The binder, a nanobody, covers a mostly helical patch on a stress-induced morphogen from Sphingomonas. An alanine-rich helix near the target's N terminus runs through the patch, bordered by the start of the chain, a proline-containing loop, and the end of a later helix with the loop that follows it.

Target sequence: MAMTEADITAMIVAAIPDAVVHITDLAGDGDHYAATVTAESFRGQSRIAQQRRVYDALGGRMGGVLHALQLKTGVPTS

Starting nanobody: QVQLQESGGGLVEAGGSLRLSCLGSGLTSSILVYGWFRQAPGKEREFVASILVRDGFPNYADSVKGRFTISRDNAKNTVYLQMSSLKPEDTAVYYCAGVDSSFRKVWGQGTQVTVSS

Computed backbone of the complex, before any changes:
């Protein structure tokens, strides 16, 4: 069963409580998404480490999540 | 409005097992993900486990993988955390949490788990 934008957002927020998530269903197919995730707890972490935390928050649910999710991460602007 | 109430905490010997329960009441249909967090004295609250309501898919922190199991009973609006192979490091107040459809977090009151050596 495909995950909704809401499911993905909720899973990320559940694992990374300070995350702010913006997400788009790229084809309207419930299968390919683009997300931007910012969190203060990302401060000082590499882009790769930040992205790994987001992928871990999804628990491997999407299998190779890399091909189903275009992901940008960062620290909130003050 | 959603309310969460934890139960099942207590004192347990290292290597033992304990099951925590989290009863949801109110507008629980709005909850997309349930989770468990814990907080030891002087430390920040840390993620333990979560479960996606729609299909029951779980997620775990590395520190508890293979020892803890999260599950949900839809009929009882109850989320469980089955803890086994408990260590003194697992001593904390355990909080149930829910993430609703507006991505707000709802927290329970917490239940103390103490693991003695």

All structures here are generated by a model, and the effects on binding are predicted from them rather than measured. Numbering is sequential along each chain and follows no antibody scheme. Each trial changes the reference, the best binder so far, and is compared with it.

## Trial 1: V33→A / F57→Y

In the starting binder, V33 of CDR1 rests against target A10, M11 and A14, while F57 of CDR2 lies on target G59 and R61. The variant outperforms the start in silico and becomes the reference.

A33 touches only target A10. Y57 meets target M11 and R61 and hydrogen-bonds to the G59 backbone. Less bulk against the helix or the added hydrogen bond may help, but this trial cannot separate them.

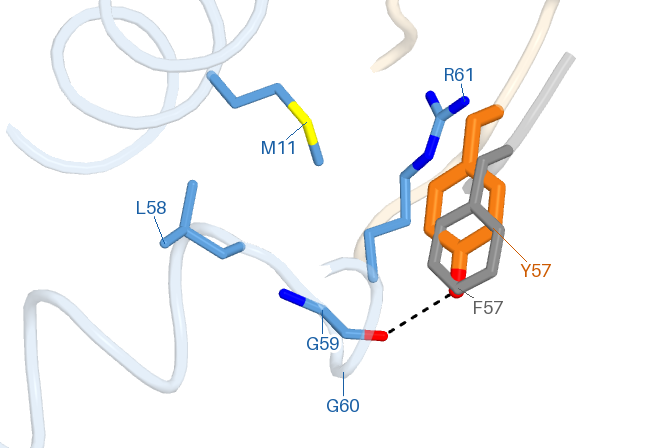
F57→Y beside target M11, G59 and R61, with the old side chain gray, the new one orange and target residues blue. Dashes in these pictures mark polar contacts in a single prediction; the discussion ignores those that don't recur across predictions.

## Trial 2: D55→S / V99→I

D55 in CDR2 forms a salt bridge with target R61, and V99 in CDR3 sits on target V13 and A14. The result is a poorer predicted binder, so the reference stands.

S55 only grazes target M1, while I99 adds target A10 to valine's contacts. Serine may give up the salt bridge for too little in return, or isoleucine may crowd the helix.

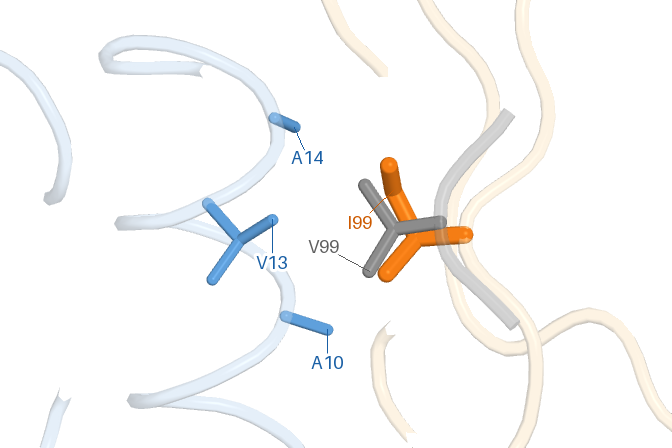
V99→I against target A10, V13 and A14.

## Trial 3: Y57→R / V99→H

The binder's Y57 contacts target M11, R61 and the G59 backbone, and V99 covers target V13 and A14. This pair underperforms by a wide margin in silico and is dropped.

R57 hydrogen-bonds to the target's M1 backbone but puts a positive charge beside R61, whose salt bridge with binder D55 disappears. H99 sets a polar ring against target V13, A14 and P17. Charge repulsion and a poor match to this nonpolar surface are both plausible costs.

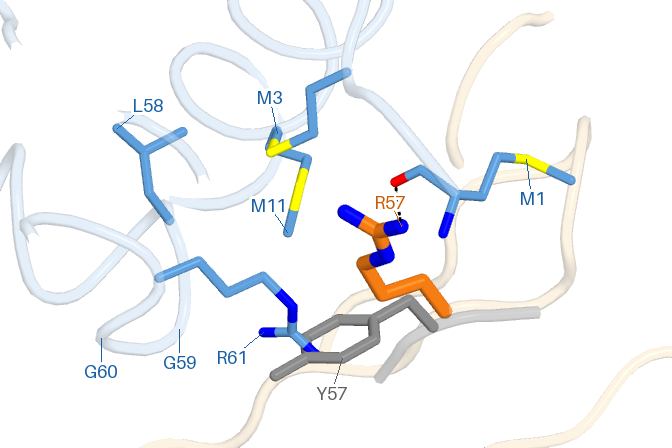
Y57→R among target M1, M11, G59 and R61.

## Trial 4: L52→T / D55→Y

Within CDR2, L52 leans on target D7 and M11, and D55 pairs with target R61. Predicted binding is much poorer, and neither change is kept.

T52 retains only target M11. Y55 reaches target M1 and D7 and hydrogen-bonds to the A2 backbone, while binder R54 loses its own bond there. Threonine may cover too little surface, or tyrosine may displace its neighbor.

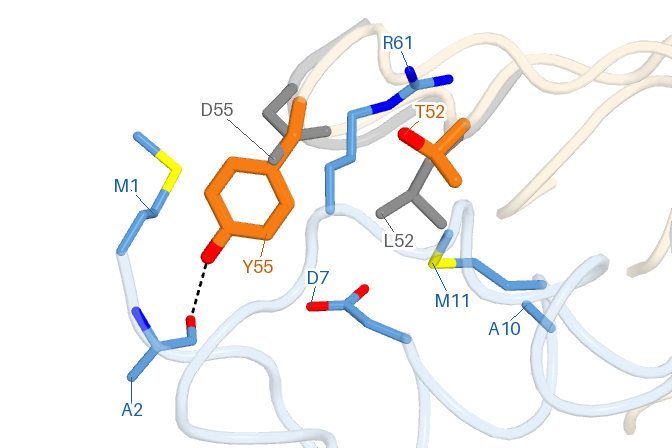
L52→T / D55→Y with target M1, A2, D7, M11 and R61.

## Trial 5: L52→E

Here the leucine that touches target D7 and M11 changes alone. The variant heavily underperforms the reference in silico and is set aside.

No reliable bound arrangement emerges, so its contacts are unknown. A carboxylate would probably be ill suited to a site between the target's acidic D7 and nonpolar M11.

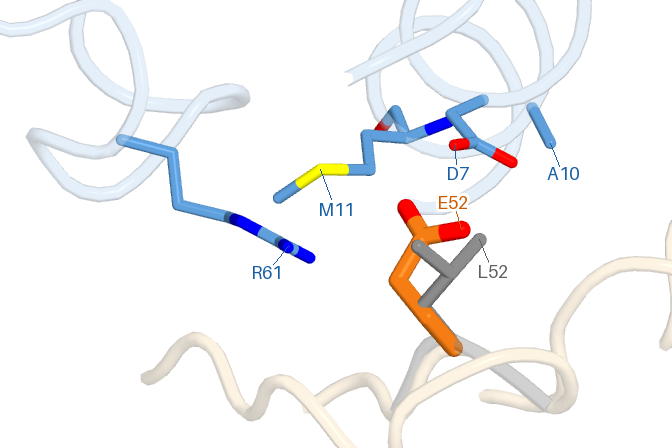
L52→E laid onto the reference's pose, near target D7, A10, M11 and R61.

## Trial 6: A33→R

The binder's A33 touches just A10 on the target helix. Arginine makes a far poorer predicted binder, and alanine stays.

The variant cannot be placed on the target with confidence. A long, charged side chain likely has no room this close to the helix.

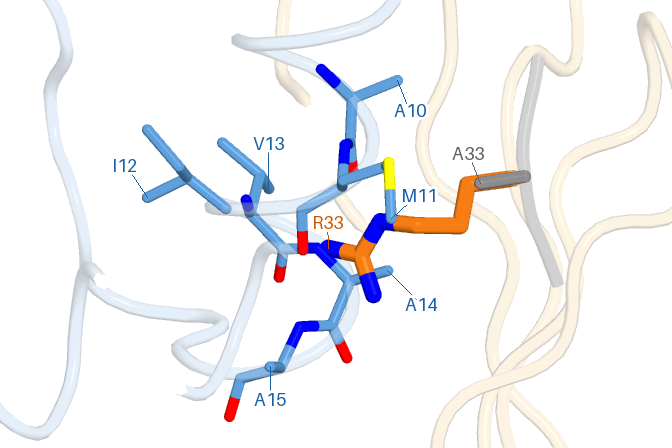
A33→R superimposed on the reference's pose, beside target A10, M11 and A14.

## Trial 7: D55→L

This change replaces the binder's half of the salt bridge with target R61. In silico the variant outperforms the reference, and L55 is carried forward.

L55 lies against target M1. Binder R54 no longer sits near the like charge of target R61, and binder N59 gains contact with target A57, though Y57 loses its bond to target G59. Nonpolar contact with the N terminus, together with these shifts, seems worth more than the salt bridge. Losing that bridge is therefore unlikely to be the whole explanation for trials 2 to 4.

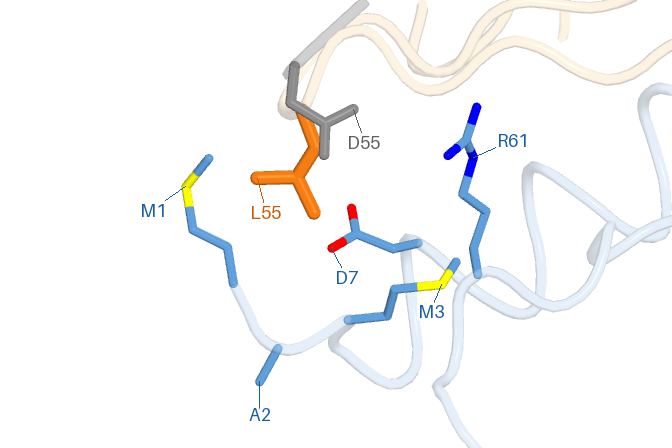
D55→L with target M1, M3, D7 and R61.

## Trial 8: Y57→L

In the new reference, Y57 touches target M3, M11 and R61 and hydrogen-bonds to the M1 backbone. Predicted binding is essentially unchanged, and tyrosine remains.

L57 keeps only target R61, which suggests that tyrosine's additional contacts contribute little overall.

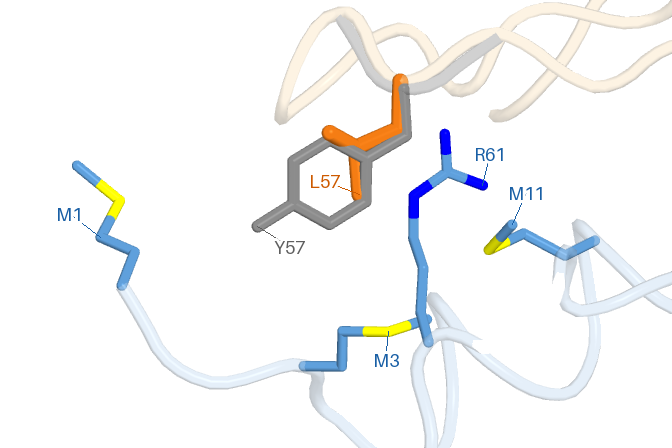
Y57→L near target M1, M3, M11 and R61.

## Trial 9: L52→N / F103→Q

Binder L52 contacts target D7 and M11, while F103 in CDR3 spreads over target A6, T9 and A10. Together the changes give a poorer predicted binder and are discarded.

N52 touches target M3 and M11. Q103 keeps target T9 and reaches V21, bonding to its backbone, but leaves both alanines. Each change swaps a hydrophobic side chain for an amide, and the new hydrogen bond apparently does not repay the lost packing.

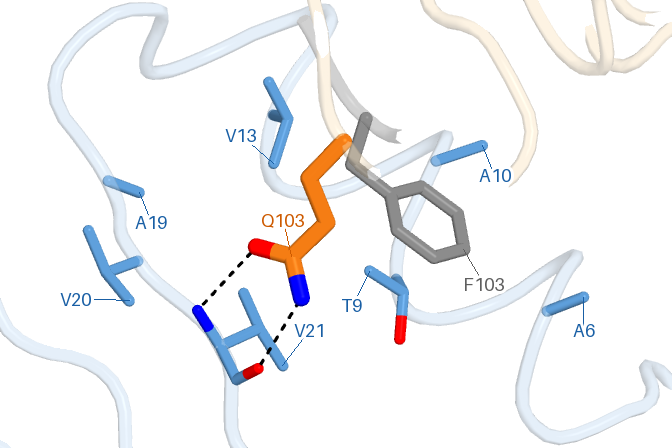
F103→Q beside target A6, T9, A10 and V21.

## Trial 10: A33→R

Arginine again replaces the alanine facing target A10, now in a binder carrying L55. The variant falls far below the reference in silico and is not kept.

Once more the model finds no dependable placement, consistent with a lack of space that the change at position 55 does not relieve.

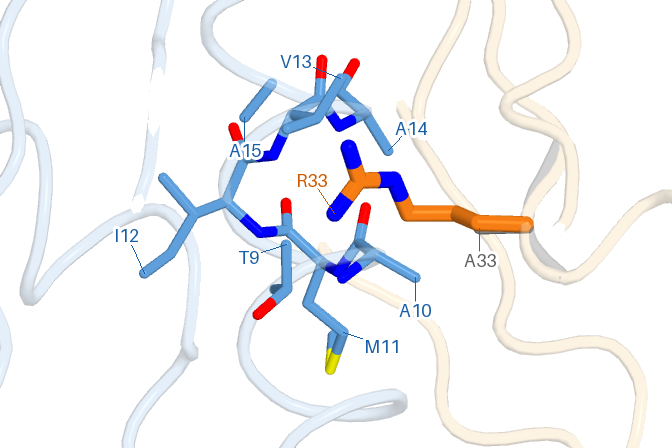
A33→R laid onto the reference's pose, along target residues T9 to A15.

## Trial 11: Y57→F

This change removes the hydroxyl from binder Y57, a residue that contacts target M3, M11, R61 and the M1 backbone. The two designs perform about equally in silico, so the reference holds.

F57 touches target M3 and R61 without the hydrogen bond. Since this undoes half of trial 1 at no clear cost, V33→A is the likelier source of that gain, although position 55 has changed since.

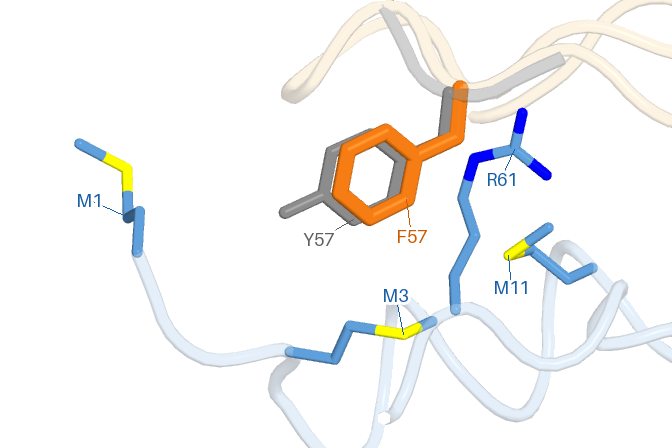
Y57→F among target M1, M3, M11 and R61.

## Trial 12: N59→I / K105→L

N59 in CDR2 touches target A57 and hydrogen-bonds to the backbones of D56 and A57. K105 in CDR3 lies along target V13 and P17, bonding to the P17 backbone. The variant is a better predicted binder and takes over as the reference.

I59 nestles against target M11, A57 and L58, while L105 keeps target V13 and P17. The hydrogen bonds are gone, but hydrophobic side chains may suit these nonpolar patches because they cost less to remove from water. Either change could carry the gain.

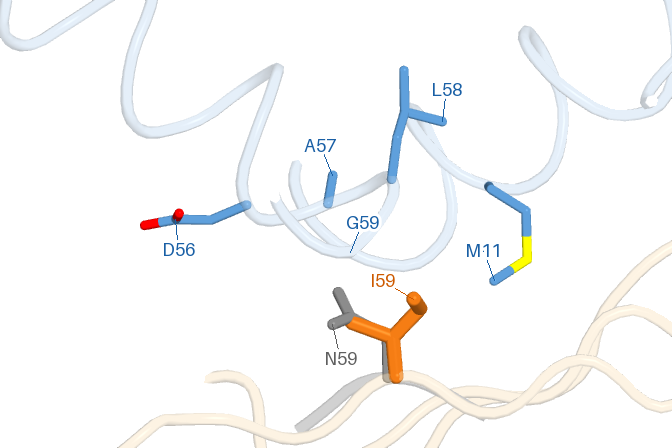
N59→I with target M11, D56, A57 and L58.

## Trial 13: Y57→F / S101→T

Binder Y57 now rests on target R61 and hydrogen-bonds to it and to the L58 backbone. S101 in CDR3 has no consistent target contact. The prediction barely moves, and the reference is retained.

F57 touches target L58, and T101 finds no regular partner. Tyrosine's hydrogen bonds again look dispensable.

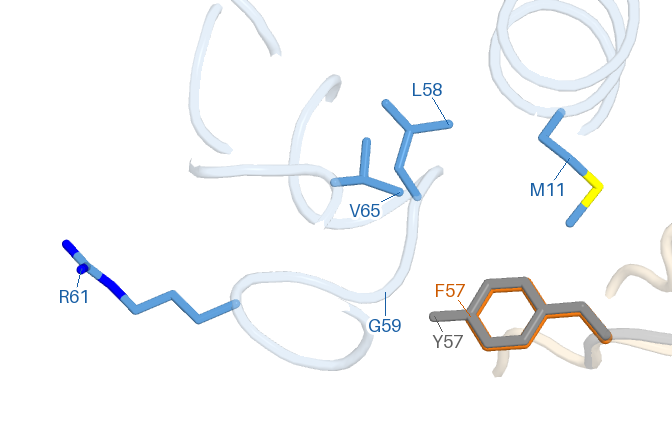
Y57→F near target M11, L58, G59 and R61.

## Trial 14: A33→F / R54→S

Binder A33 faces target A10, while R54 in CDR2 forms a salt bridge with target D7 and a hydrogen bond to the A2 backbone. This combination underperforms severely in silico and is dropped.

Its position on the target is too uncertain to yield contacts. Phenylalanine may collide with the helix, and serine cannot replace the salt bridge, but their shares of the loss are unknown.

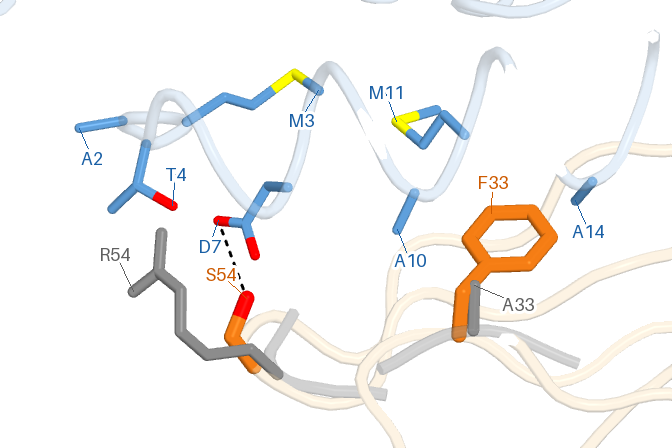
A33→F / R54→S overlaid on the reference's pose, with target A2, D7, A10 and A14.

## Trial 15: Y57→S / V99→I

The binder's Y57 engages target L58 and R61, and V99 now covers target A10, V13 and A14. A poorer predicted binder results, leaving the reference in place.

S57 makes no lasting contact, and nearby I59 loses target A57 and L58. I99 touches the same residues as valine. Serine may be too small to support this edge of the interface, although V99→I, shared with trial 2, is also a suspect.

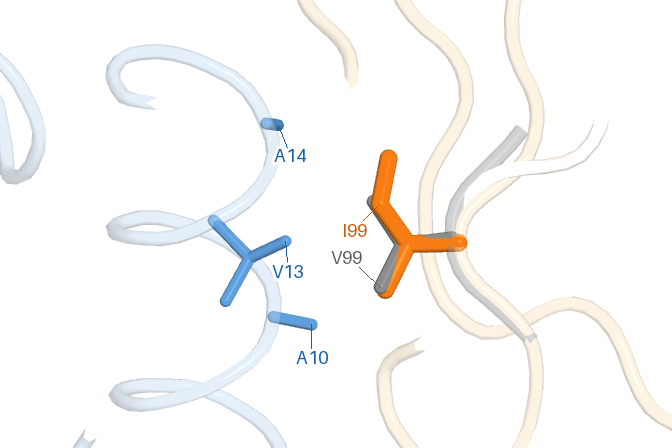
V99→I facing target A10, V13 and A14.

## Trial 16: Y57→F / P58→L

Binder Y57 hydrogen-bonds to target L58 and R61, whereas its neighbor P58 has no stable contact with the target. In silico the variant is roughly level with the reference, and it is not adopted.

F57 touches target M3, and the binder's new leucine gains no steady partner, which may explain why it makes no apparent difference.

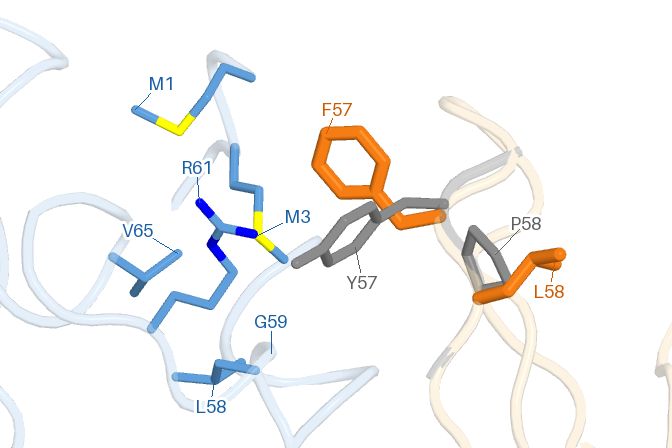
Y57→F / P58→L beside target M1, M3, L58 and R61.

## What the target wants

The best design is that of trial 12, a far better predicted binder than the start. It carries V33→A / D55→L / F57→Y / N59→I / K105→L.

Final nanobody: QVQLQESGGGLVEAGGSLRLSCLGSGLTSSILAYGWFRQAPGKEREFVASILVRLGYPIYADSVKGRFTISRDNAKNTVYLQMSSLKPEDTAVYYCAGVDSSFRLVWGQGTQVTVSS

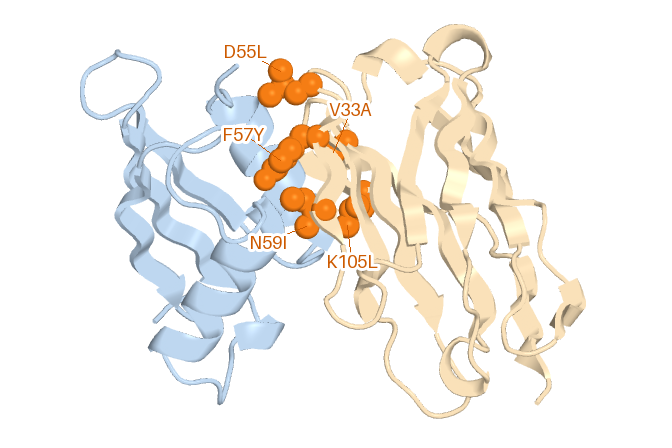
The final complex, with the target pale blue, the binder pale orange and side chains that differ from the start as orange spheres.

The predictions favor a close, mostly hydrophobic cover over the target's first helix. In the confidently modelled final interface, binder L32, A33, V99 and F103 surround target A10. Framework F37 and F47 cover target A14 and A15, while binder L105 and W107 meet target P17. In CDR2, L52 and I59 flank target M11, L55 lies on target M1 and M3, and R54 pairs with target D7.

Single changes support a small residue at binder position 33, leucine over an acidic residue at 52 and 55, and tyrosine, phenylalanine or leucine about equally at 57. Paired changes point, less certainly, to arginine at 54, valine at 99, and hydrophobic side chains at 59, 103 and 105. The predictions argue against bulk at 33, charged or small polar residues at 52, and possibly arginine or serine at 57. Across this surface, they generally favor well-fitted nonpolar contact over additional hydrogen bonds.